A single cysteine, the only one in the chain, lies in a loop of the target, a DUF2200 domain-containing protein from Lactobacillaceae. The site studied here extended from that loop across helices bearing both hydrophobic and basic side chains, and the binder was a 68-residue minibinder. All structures were computed, and each outcome reflects a prediction about the interface, with no affinity measured.

Target sequence: MPKKDITQMYFNDIYPLYVKKVERKGHTQAEVDQIITWLTGYNQDSLRAILQNEITFEDFFNQAPKFNDQAKLITGTICGVKVENITDPLVQKIRYLDKLIDELAHNKQMAKILRH

Starting binder sequence: EEYLSFGFSLLKTPDGSEVYAEPDYNDDDPDVYELYVEDDGEVREITIDRKNIEVEYTKNQPIIVIKE

Co-folded model of the target and the binder:
């Protein structure tokens, strides 16, 4: 049963939906992984290991090796809110990821998605 | 205007079922949204007219409600 609180949803259940979304727009799973690894500090090996397990978004982000400080440059609307206005830090991190995946699905260049 | 933002959400169907969905818009038809739904390990795709949904905002996530 999925939980109503997004922090308690399983990252491993949502990840394939992200992949499906970007692939429908002509992008790749590798690009999804590039966004995730940039944002969280996981690498490909640790991300693959994480995806073999049930892991909540809360645990996924709390276990992130190095959450990217440049995430504060991410702005814009996702899920009806501006991500920069989200006050719960964990919810904000989740919606940062949502925002970047959505940008890829809208064909934003990777160089612009990955803030610097 | 209220648009489905492009992050995962709780989807409520008219029969009261609740599932998680990743919404997306259709570049070729701006009047519909596509919803990618995880159902027992399987990804399903649902196409729905934007006028047939409502968005309810909660503390931590939106709820997408399909109208009858």
């Amino acid at each position: 049963m999925p939980k109503k609180d997004i922090t308690q949803m399983y990252f491993n259940d949502i990840y394939p939906l992200y992949v499906k979304k970007v692939e429908r727009k002509g992008h790749t799973q590798a690009e999804v992984d590039q966004i995730i690894t940039w944002l969280t500090g996981y690498n490909q090996d640790s991300l693959r290991a994480i995806l073999q397990n049930e892991i909540t978004f809360e645990d996924f982000f709390n276990q992130a090796p190095k959450f990217n400080d440049q995430a504060k440059l991410i702005t814009g609307t996702i899920c009806g809110v501006k991500v920069e206005n989200i006050t719960d830090p964990l919810v904000q991190k989740i919606r940062y990821l949502d925002k970047l995946i959505d940008e890829l699905a809208h064909n934003k260049q990777m160089a612009k998605i990955l803030r610097h | 205007e209220e648009y489905l933002s492009f992050g995962f959400s709780l989807l409520k169907t008219p029969d009261g079922s609740e599932v998680y969905a990743e919404p997306d818009y259709n570049d070729d038809d701006p009047d519909v949204y596509e919803l990618y739904v995880e159902d027992d390990g399987e990804v399903r795709e649902i196409t729905i007219d934007r006028k047939n949904i409502e968005v309810e905002y909660t503390k931590n996530q939106p709820i997408i409600v399909i109208k009858e």

Each variant carried one or two replacements in the binder and was compared with the current lead, initially the starting design.

The first variant, E34F, replaced Glu34 in the binder's third strand, which had no steady contact with the target. It was predicted to be strongly deleterious, and no reliable binding mode emerged. The contacts did not explain this result.

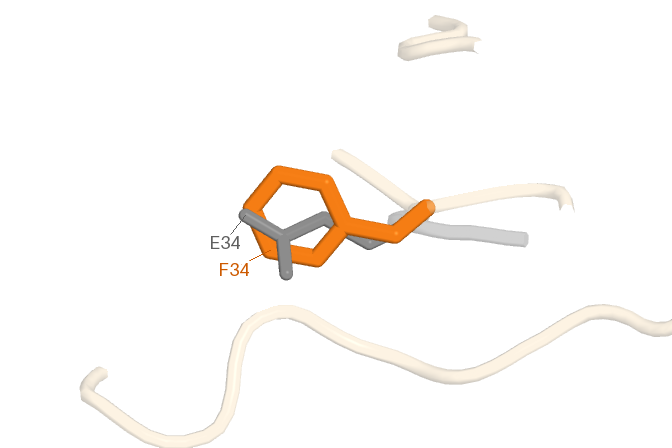
E34F laid onto the starting pose, with the old side chain gray and the new one orange; target residues, blue in these close-ups, are too distant to appear. Each close-up shows one of several predicted models, with close polar atoms joined by dashes; the description keeps to bonds found in a majority of the models.

F6V and F8Q altered one binder loop. Phe6 made a backbone hydrogen bond to target Lys21, while Phe8 nestled among target Ile6, Met9, Ile14, Tyr18, Phe57, Ile94 and Asp98 and bonded through its backbone to Arg95. The pair was predicted to be deleterious, leaving the complex uncertain. A polar glutamine probably suited this largely hydrophobic pocket poorly, although valine may have contributed.

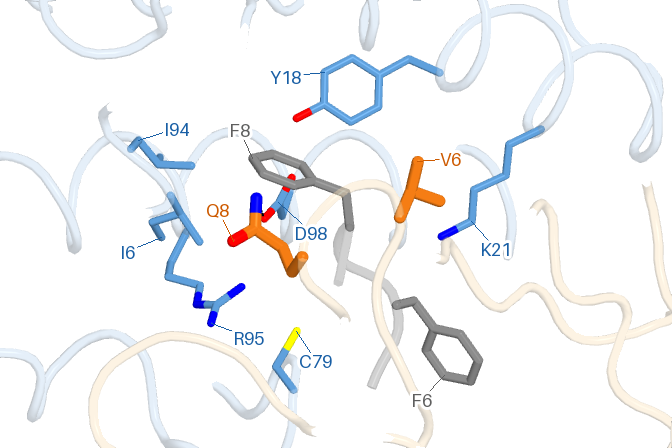
F6V and F8Q, with target Ile6, Tyr18, Lys21, Ile94 and Arg95.

In the same loop, S5E replaced a serine resting against target Ile78. The predicted effect was deleterious, and the binder could not be placed with confidence. Negative charge may have been unwelcome between that nonpolar side chain and nearby target Asp102.

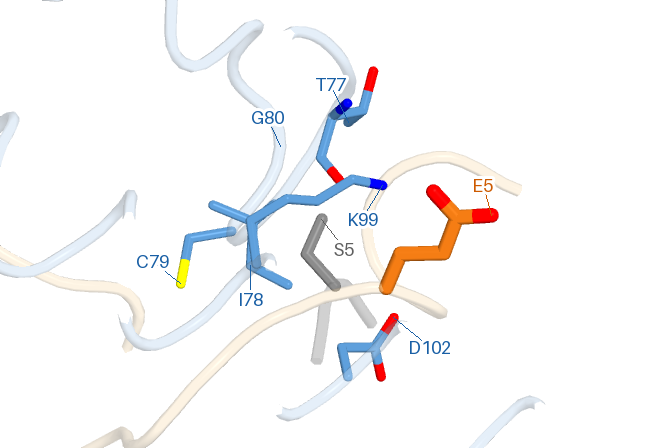
S5E beside target Ile78, Cys79, Lys99 and Asp102.

G7Y was combined with P23Q. Loop residue Gly7 grazed target Ile78, Cys79, Arg95 and Asp98, and Pro23, in the second strand, made a backbone hydrogen bond to target Lys21. This variant was predicted to be strongly deleterious and had no dependable pose. Tyrosine may have crowded a close approach, or the loss of proline may have loosened the backbone.

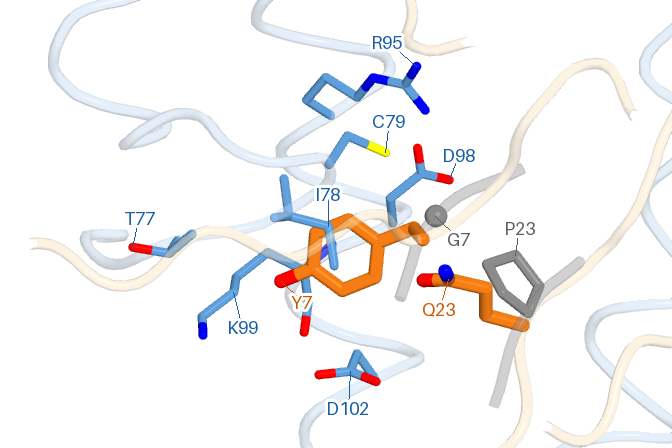
G7Y and P23Q on the starting pose, with target Ile78, Cys79, Arg95 and Asp98.

E18D shortened a second-strand glutamate that formed a salt bridge with target Lys4, and V43I enlarged a fourth-strand valine lying against target Pro16, Leu17 and Lys20. Together they were predicted to be deleterious, with the docking unresolved. Both were conservative, but aspartate might have fallen short of the lysine, or isoleucine overfilled a snug contact.

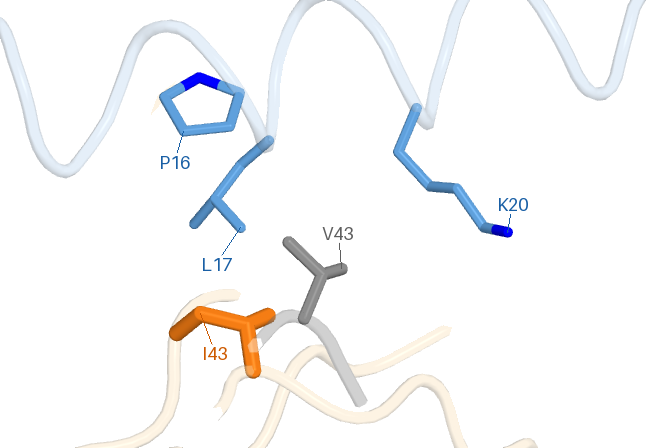
V43I on the starting pose, facing target Pro16, Leu17 and Lys20.

F8Y added a hydroxyl to the binder's pocket residue, while D24E lengthened second-strand Asp24, which touched target Lys21, paired with Lys25 and lay near the like charge of Asp102. The prediction was deleterious, again without a trustworthy pose. Burying a hydroxyl could have been costly, though the two replacements were not separated.

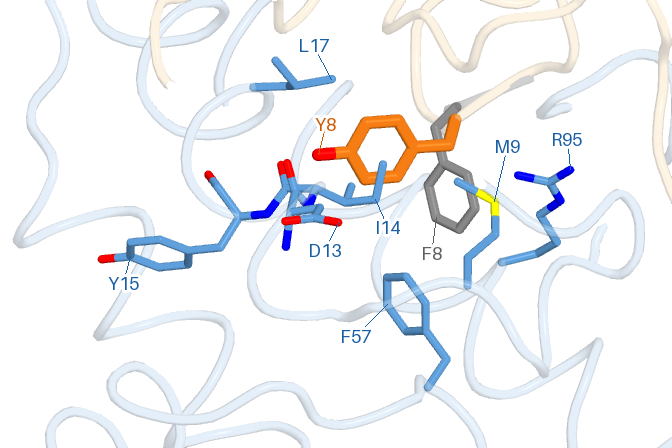
F8Y on the starting pose, among target Met9, Ile14, Leu17 and Phe57.

S5M offered target Ile78 a long nonpolar neighbor in place of the binder's serine. It was predicted to be deleterious and yielded no convincing complex. Since methionine is uncharged, charge alone could not account for the behavior of this position.

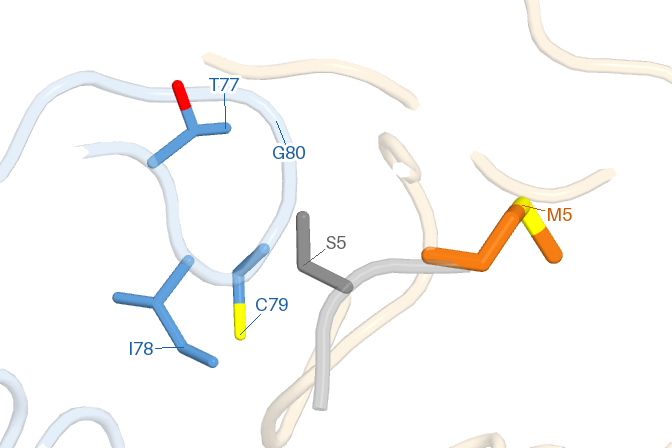
S5M beside target Thr77, Ile78, Cys79 and Gly80.

E22V changed a second-strand glutamate that lay across target Leu17, Tyr18 and Lys21 and formed a salt bridge with the lysine. The replacement was predicted to be beneficial, and this variant became the current lead. Valine kept the same neighbors without the salt bridge. Elsewhere, binder Asp27 reached target Lys25 and binder Glu34 paired with target Arg24, while Phe8 stopped packing against target Asp98. A compact, strand-favoring hydrophobe probably matched the leucine and tyrosine better than a carboxylate did.

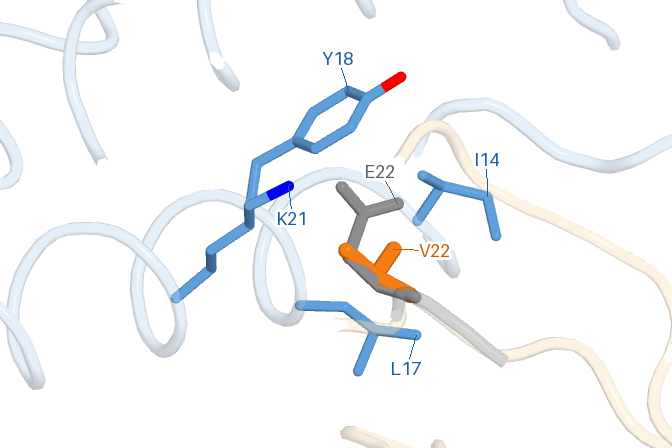
E22V against target Ile14, Leu17, Tyr18 and Lys21.

On this background, D24W exchanged the aspartate paired with target Lys25 for a bulky aromatic. A deleterious effect was predicted. Tryptophan lay against target Lys21, Arg24 and Lys25, but the salt bridge was gone, binder Asp27 left Lys25, and binder Val43 lost target Pro16 and Lys20. The ring apparently shifted the binder, and its packing did not make up for the lost interactions.

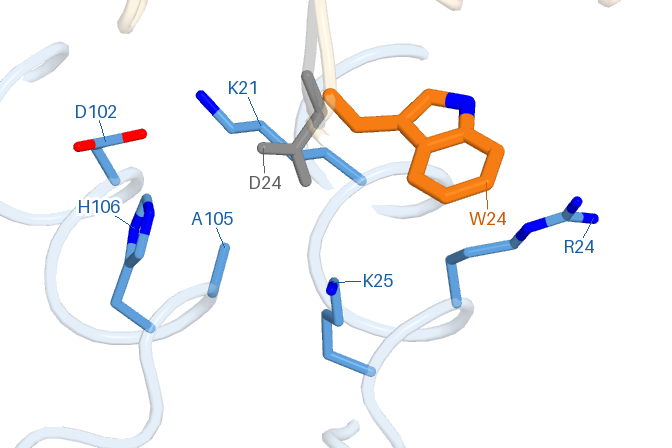
D24W near target Lys21, Arg24, Lys25 and His106.

Y20F removed the hydroxyl from a second-strand tyrosine that now rested on target Met9, Asp13 and Ile14. It was predicted to be neutral, so the lead stood. Phenylalanine touched target Lys4 and Met9; binder Asp24 gained a hydrogen bond to target His106, while Glu34 lost its salt bridge with target Arg24. The hydroxyl seemed dispensable.

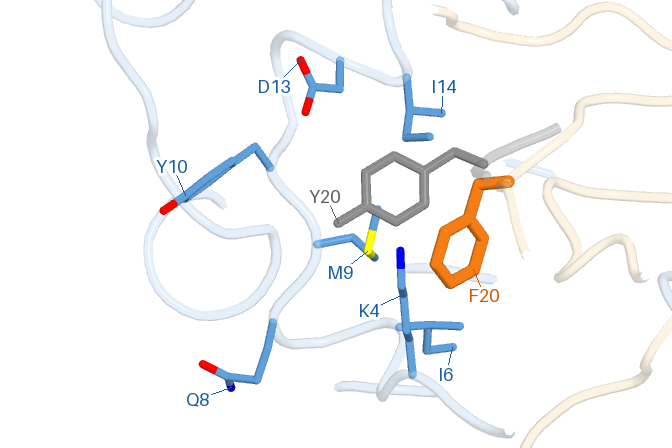
Y20F with target Lys4, Met9, Asp13 and Ile14.

F8K put a charged side chain at the pocket position, and E34I removed the binder glutamate paired with target Arg24. The combination was predicted to be strongly deleterious, and no credible pose was found. Burying lysine among hydrophobic residues was a likely cause, although a share for E34I could not be excluded.

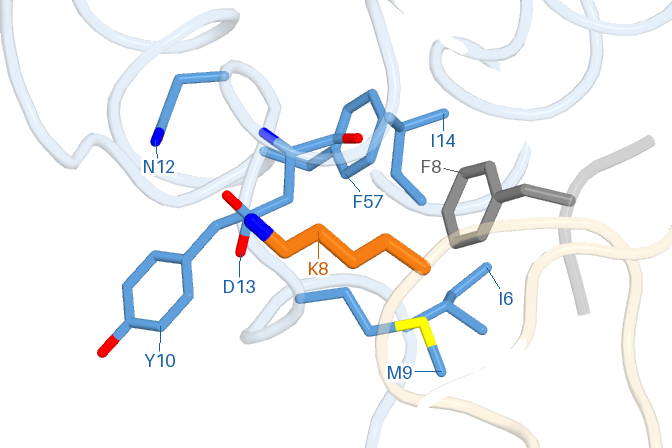
F8K on the lead's pose, near target Ile6, Met9, Ile14 and Phe57.

V22W enlarged the valine on target Leu17, Tyr18 and Lys21, while P62F replaced a loop proline touching target Cys79. This pair was predicted to be strongly deleterious, with the binder's placement left in doubt. Either ring could have obstructed a close fit.

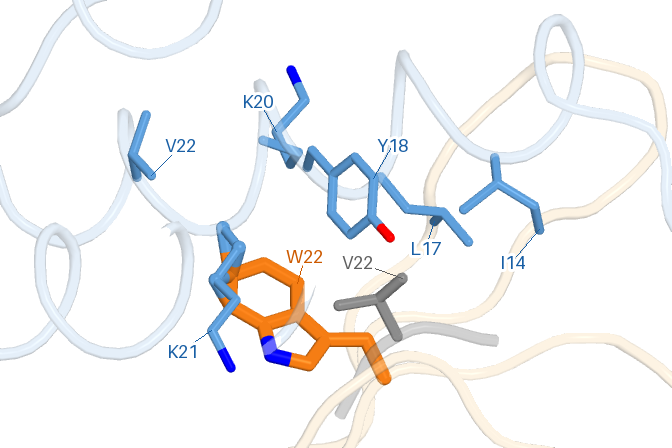
V22W among target Leu17, Tyr18, Lys20 and Lys21.

V22W was then paired with E56Q, at a fifth-strand position with no persistent target contact. Once more the prediction was strongly deleterious and the pose unreliable. Although never tested alone, tryptophan was common to both variants, suggesting that position 22 had little room against the target helix.

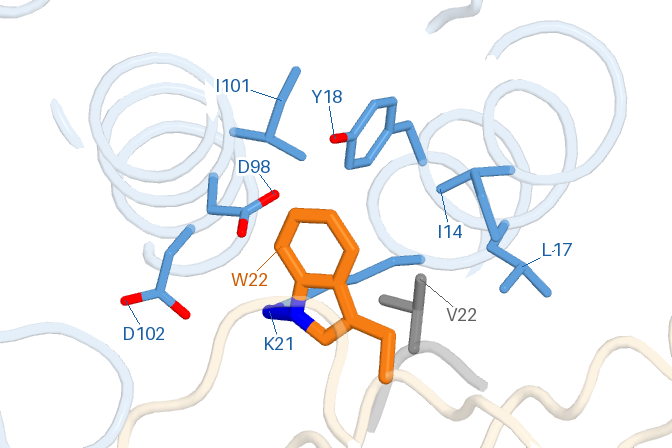
V22W with target Ile14, Leu17, Tyr18 and Lys21.

Y20H placed a smaller, more polar ring where tyrosine met target Met9, Asp13 and Ile14. Its predicted effect was neutral, and it was not adopted. Histidine retained those neighbors and added target Pro2, while binder Asp24, Glu34 and Tyr57 gained contacts with target His106, Arg24 and Cys79, respectively. This position appeared tolerant of different aromatic rings.

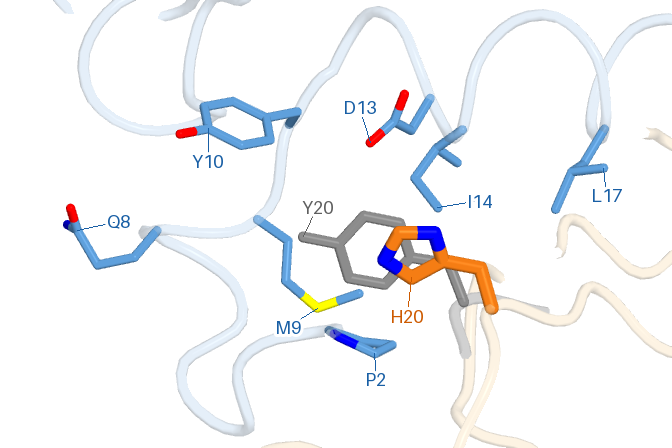
Y20H beside target Pro2, Met9, Asp13 and Ile14.

S5Y and N26D changed two loop residues then at the margin of the interface: Ser5 brushed target Thr77, Ile78 and Cys79, and Asn26 brushed target Arg24. The variant was predicted to be neutral and left the lead unchanged. Tyrosine only skimmed the same target loop and aspartate found no stable partner, though binder Asp24 and Tyr25 gained hydrogen bonds to target His106. Position 5 could evidently hold a large residue in this setting, so size was no general explanation for the earlier results there.

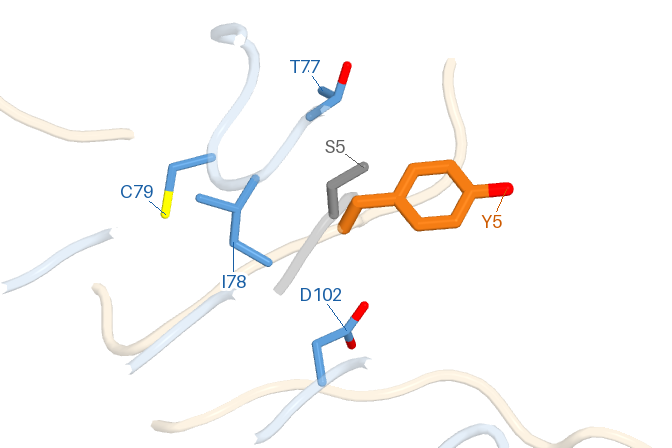
S5Y near target Thr77, Ile78, Cys79 and Asp102.

F8L was tested with D27E. Phe8 occupied the pocket of target Ile6, Met9, Ile14, Phe57 and Ile94, with backbone hydrogen bonds to Arg95 and Asp98, and loop residue Asp27 formed a salt bridge with target Lys25. The pair was predicted to be beneficial and was carried forward. Leucine kept the backbone bonds and touched Ile6, Ile14 and Phe57, while glutamate kept the salt bridge and also hydrogen-bonded to target His106. Binder Asp24 and Tyr25 bonded to that histidine too, and Ser5 to target Asp102, though Val22 lost target Lys21. The gain could have come from glutamate's longer reach, leucine's fit, or both.

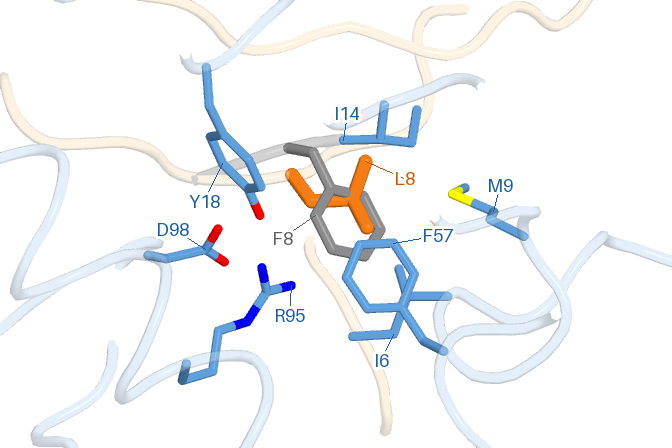
F8L among target Ile6, Ile14, Phe57, Arg95 and Asp98.

S5R replaced a serine that now hydrogen-bonded to target Asp102 and, backbone to backbone, to Cys79. The accompanying Y36E replaced a third-strand tyrosine spread over target Leu17, Lys20, Lys21 and Arg24. The predicted outcome was deleterious. Arginine kept the backbone bond, formed a salt bridge with Asp102 and bonded to target His106; glutamate paired with Arg24 but packed only against Lys20. Binder Pro23 also lost its bond to target Lys21, and Phe6 and Val43 lost some packing. The new charge pairs perhaps failed to repay the tyrosine's broad coverage, although arginine may itself have displaced the binder.

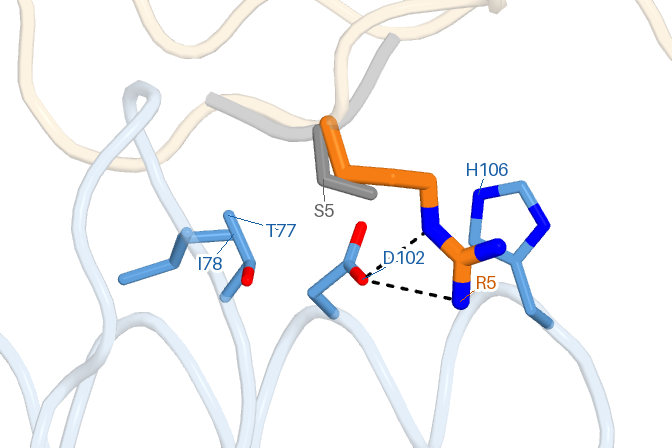
S5R with target Thr77, Ile78, Asp102 and His106.

L8I rearranged the branching of the side chain touching target Ile6, Ile14 and Phe57, and E34F replaced the glutamate paired with target Arg24. This variant was predicted to be beneficial and became the current lead. Isoleucine kept leucine's contacts and added packing against target Met9, Tyr18 and Asp98, while phenylalanine lay against Arg24. Binder Tyr20 bonded to the backbone of target Tyr10 and Gln61 reached target Met9, whereas Ser5 and Tyr25 lost their hydrogen bonds to target Asp102 and His106. Fuller pocket packing and an aromatic ring against arginine were both plausible contributors. E34F alone had been strongly deleterious in the starting design, so its effect seemed to depend on the surrounding sequence.

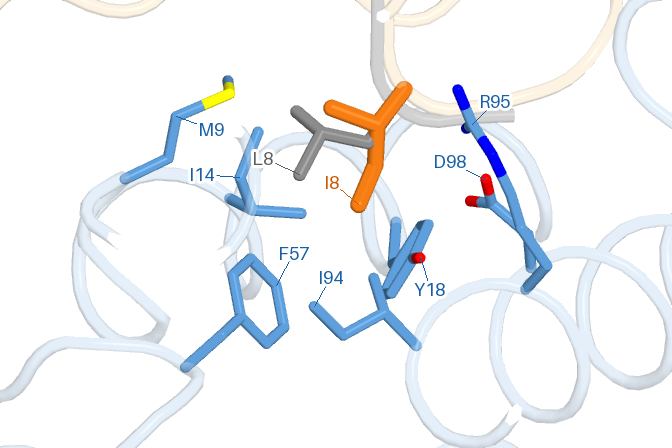
L8I among target Met9, Ile14, Tyr18, Phe57 and Asp98.

F6V revisited the loop residue whose backbone bonded to target Lys21, and Y36W enlarged the ring covering target Leu17, Lys20, Lys21 and Arg24. These replacements were predicted to be deleterious. Tryptophan kept the same partners, but valine lost the hydrogen bond and made only glancing contact with target Ile78 and Cys79. F6V had now appeared in two deleterious variants, hinting that phenylalanine supported the loop's shape, though neither isolated it.

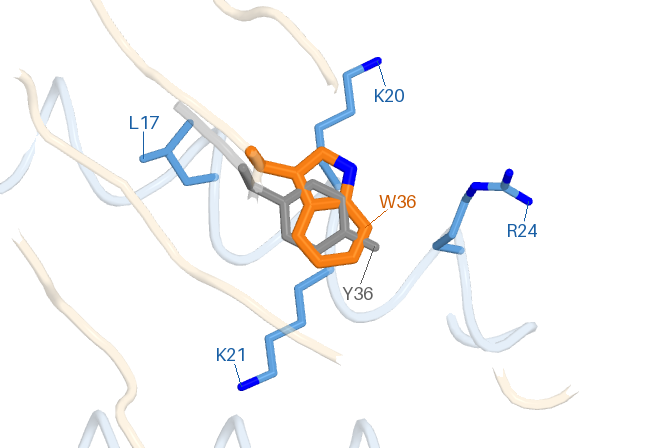
Y36W against target Leu17, Lys20, Lys21 and Arg24.

The best design overall was therefore the lead obtained with L8I and E34F. It differed from the start by F8I, E22V, D27E and E34F, and its modelled interface was confident and far more favorable.

Final binder sequence: EEYLSFGISLLKTPDGSEVYAVPDYNEDDPDVYFLYVEDDGEVREITIDRKNIEVEYTKNQPIIVIKE

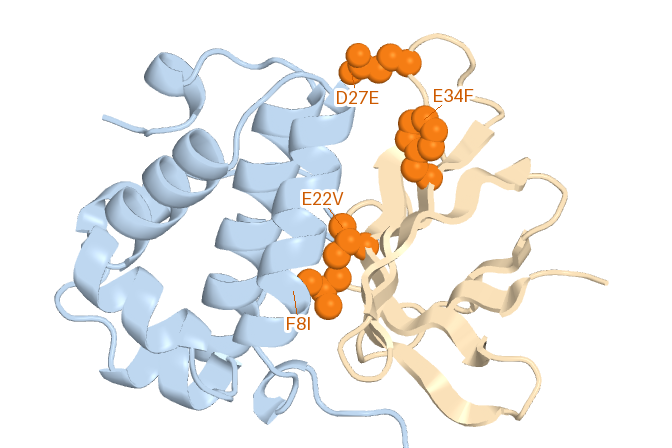
The final complex, with the target pale blue, the binder pale orange and the side chains changed from the start as orange spheres.

For this target, the predictions favored a branched hydrophobic side chain at binder position 8, filling the pocket of target Ile6, Met9, Ile14, Tyr18 and Phe57 while its backbone bonded to Arg95 and Asp98. They favored a compact valine at position 22 against target Leu17 and Tyr18, and acidic residues at positions 24 and 27 facing target Lys25 and His106. Binder Tyr36 and Val43 covered the helix around target Leu17 and Lys20, with Phe34 against target Arg24 in the final background, and position 20 accepted any of the rings tried.

The predictions disfavored tryptophan at position 24 and glutamate or methionine at position 5. On the weaker evidence of paired replacements, they also argued against polar or charged groups at position 8, bulk at positions 7 and 22, and replacing binder Phe6, Pro23 or Tyr36. New salt bridges did not ensure a better predicted interface, and close nonpolar packing could outweigh the loss of one.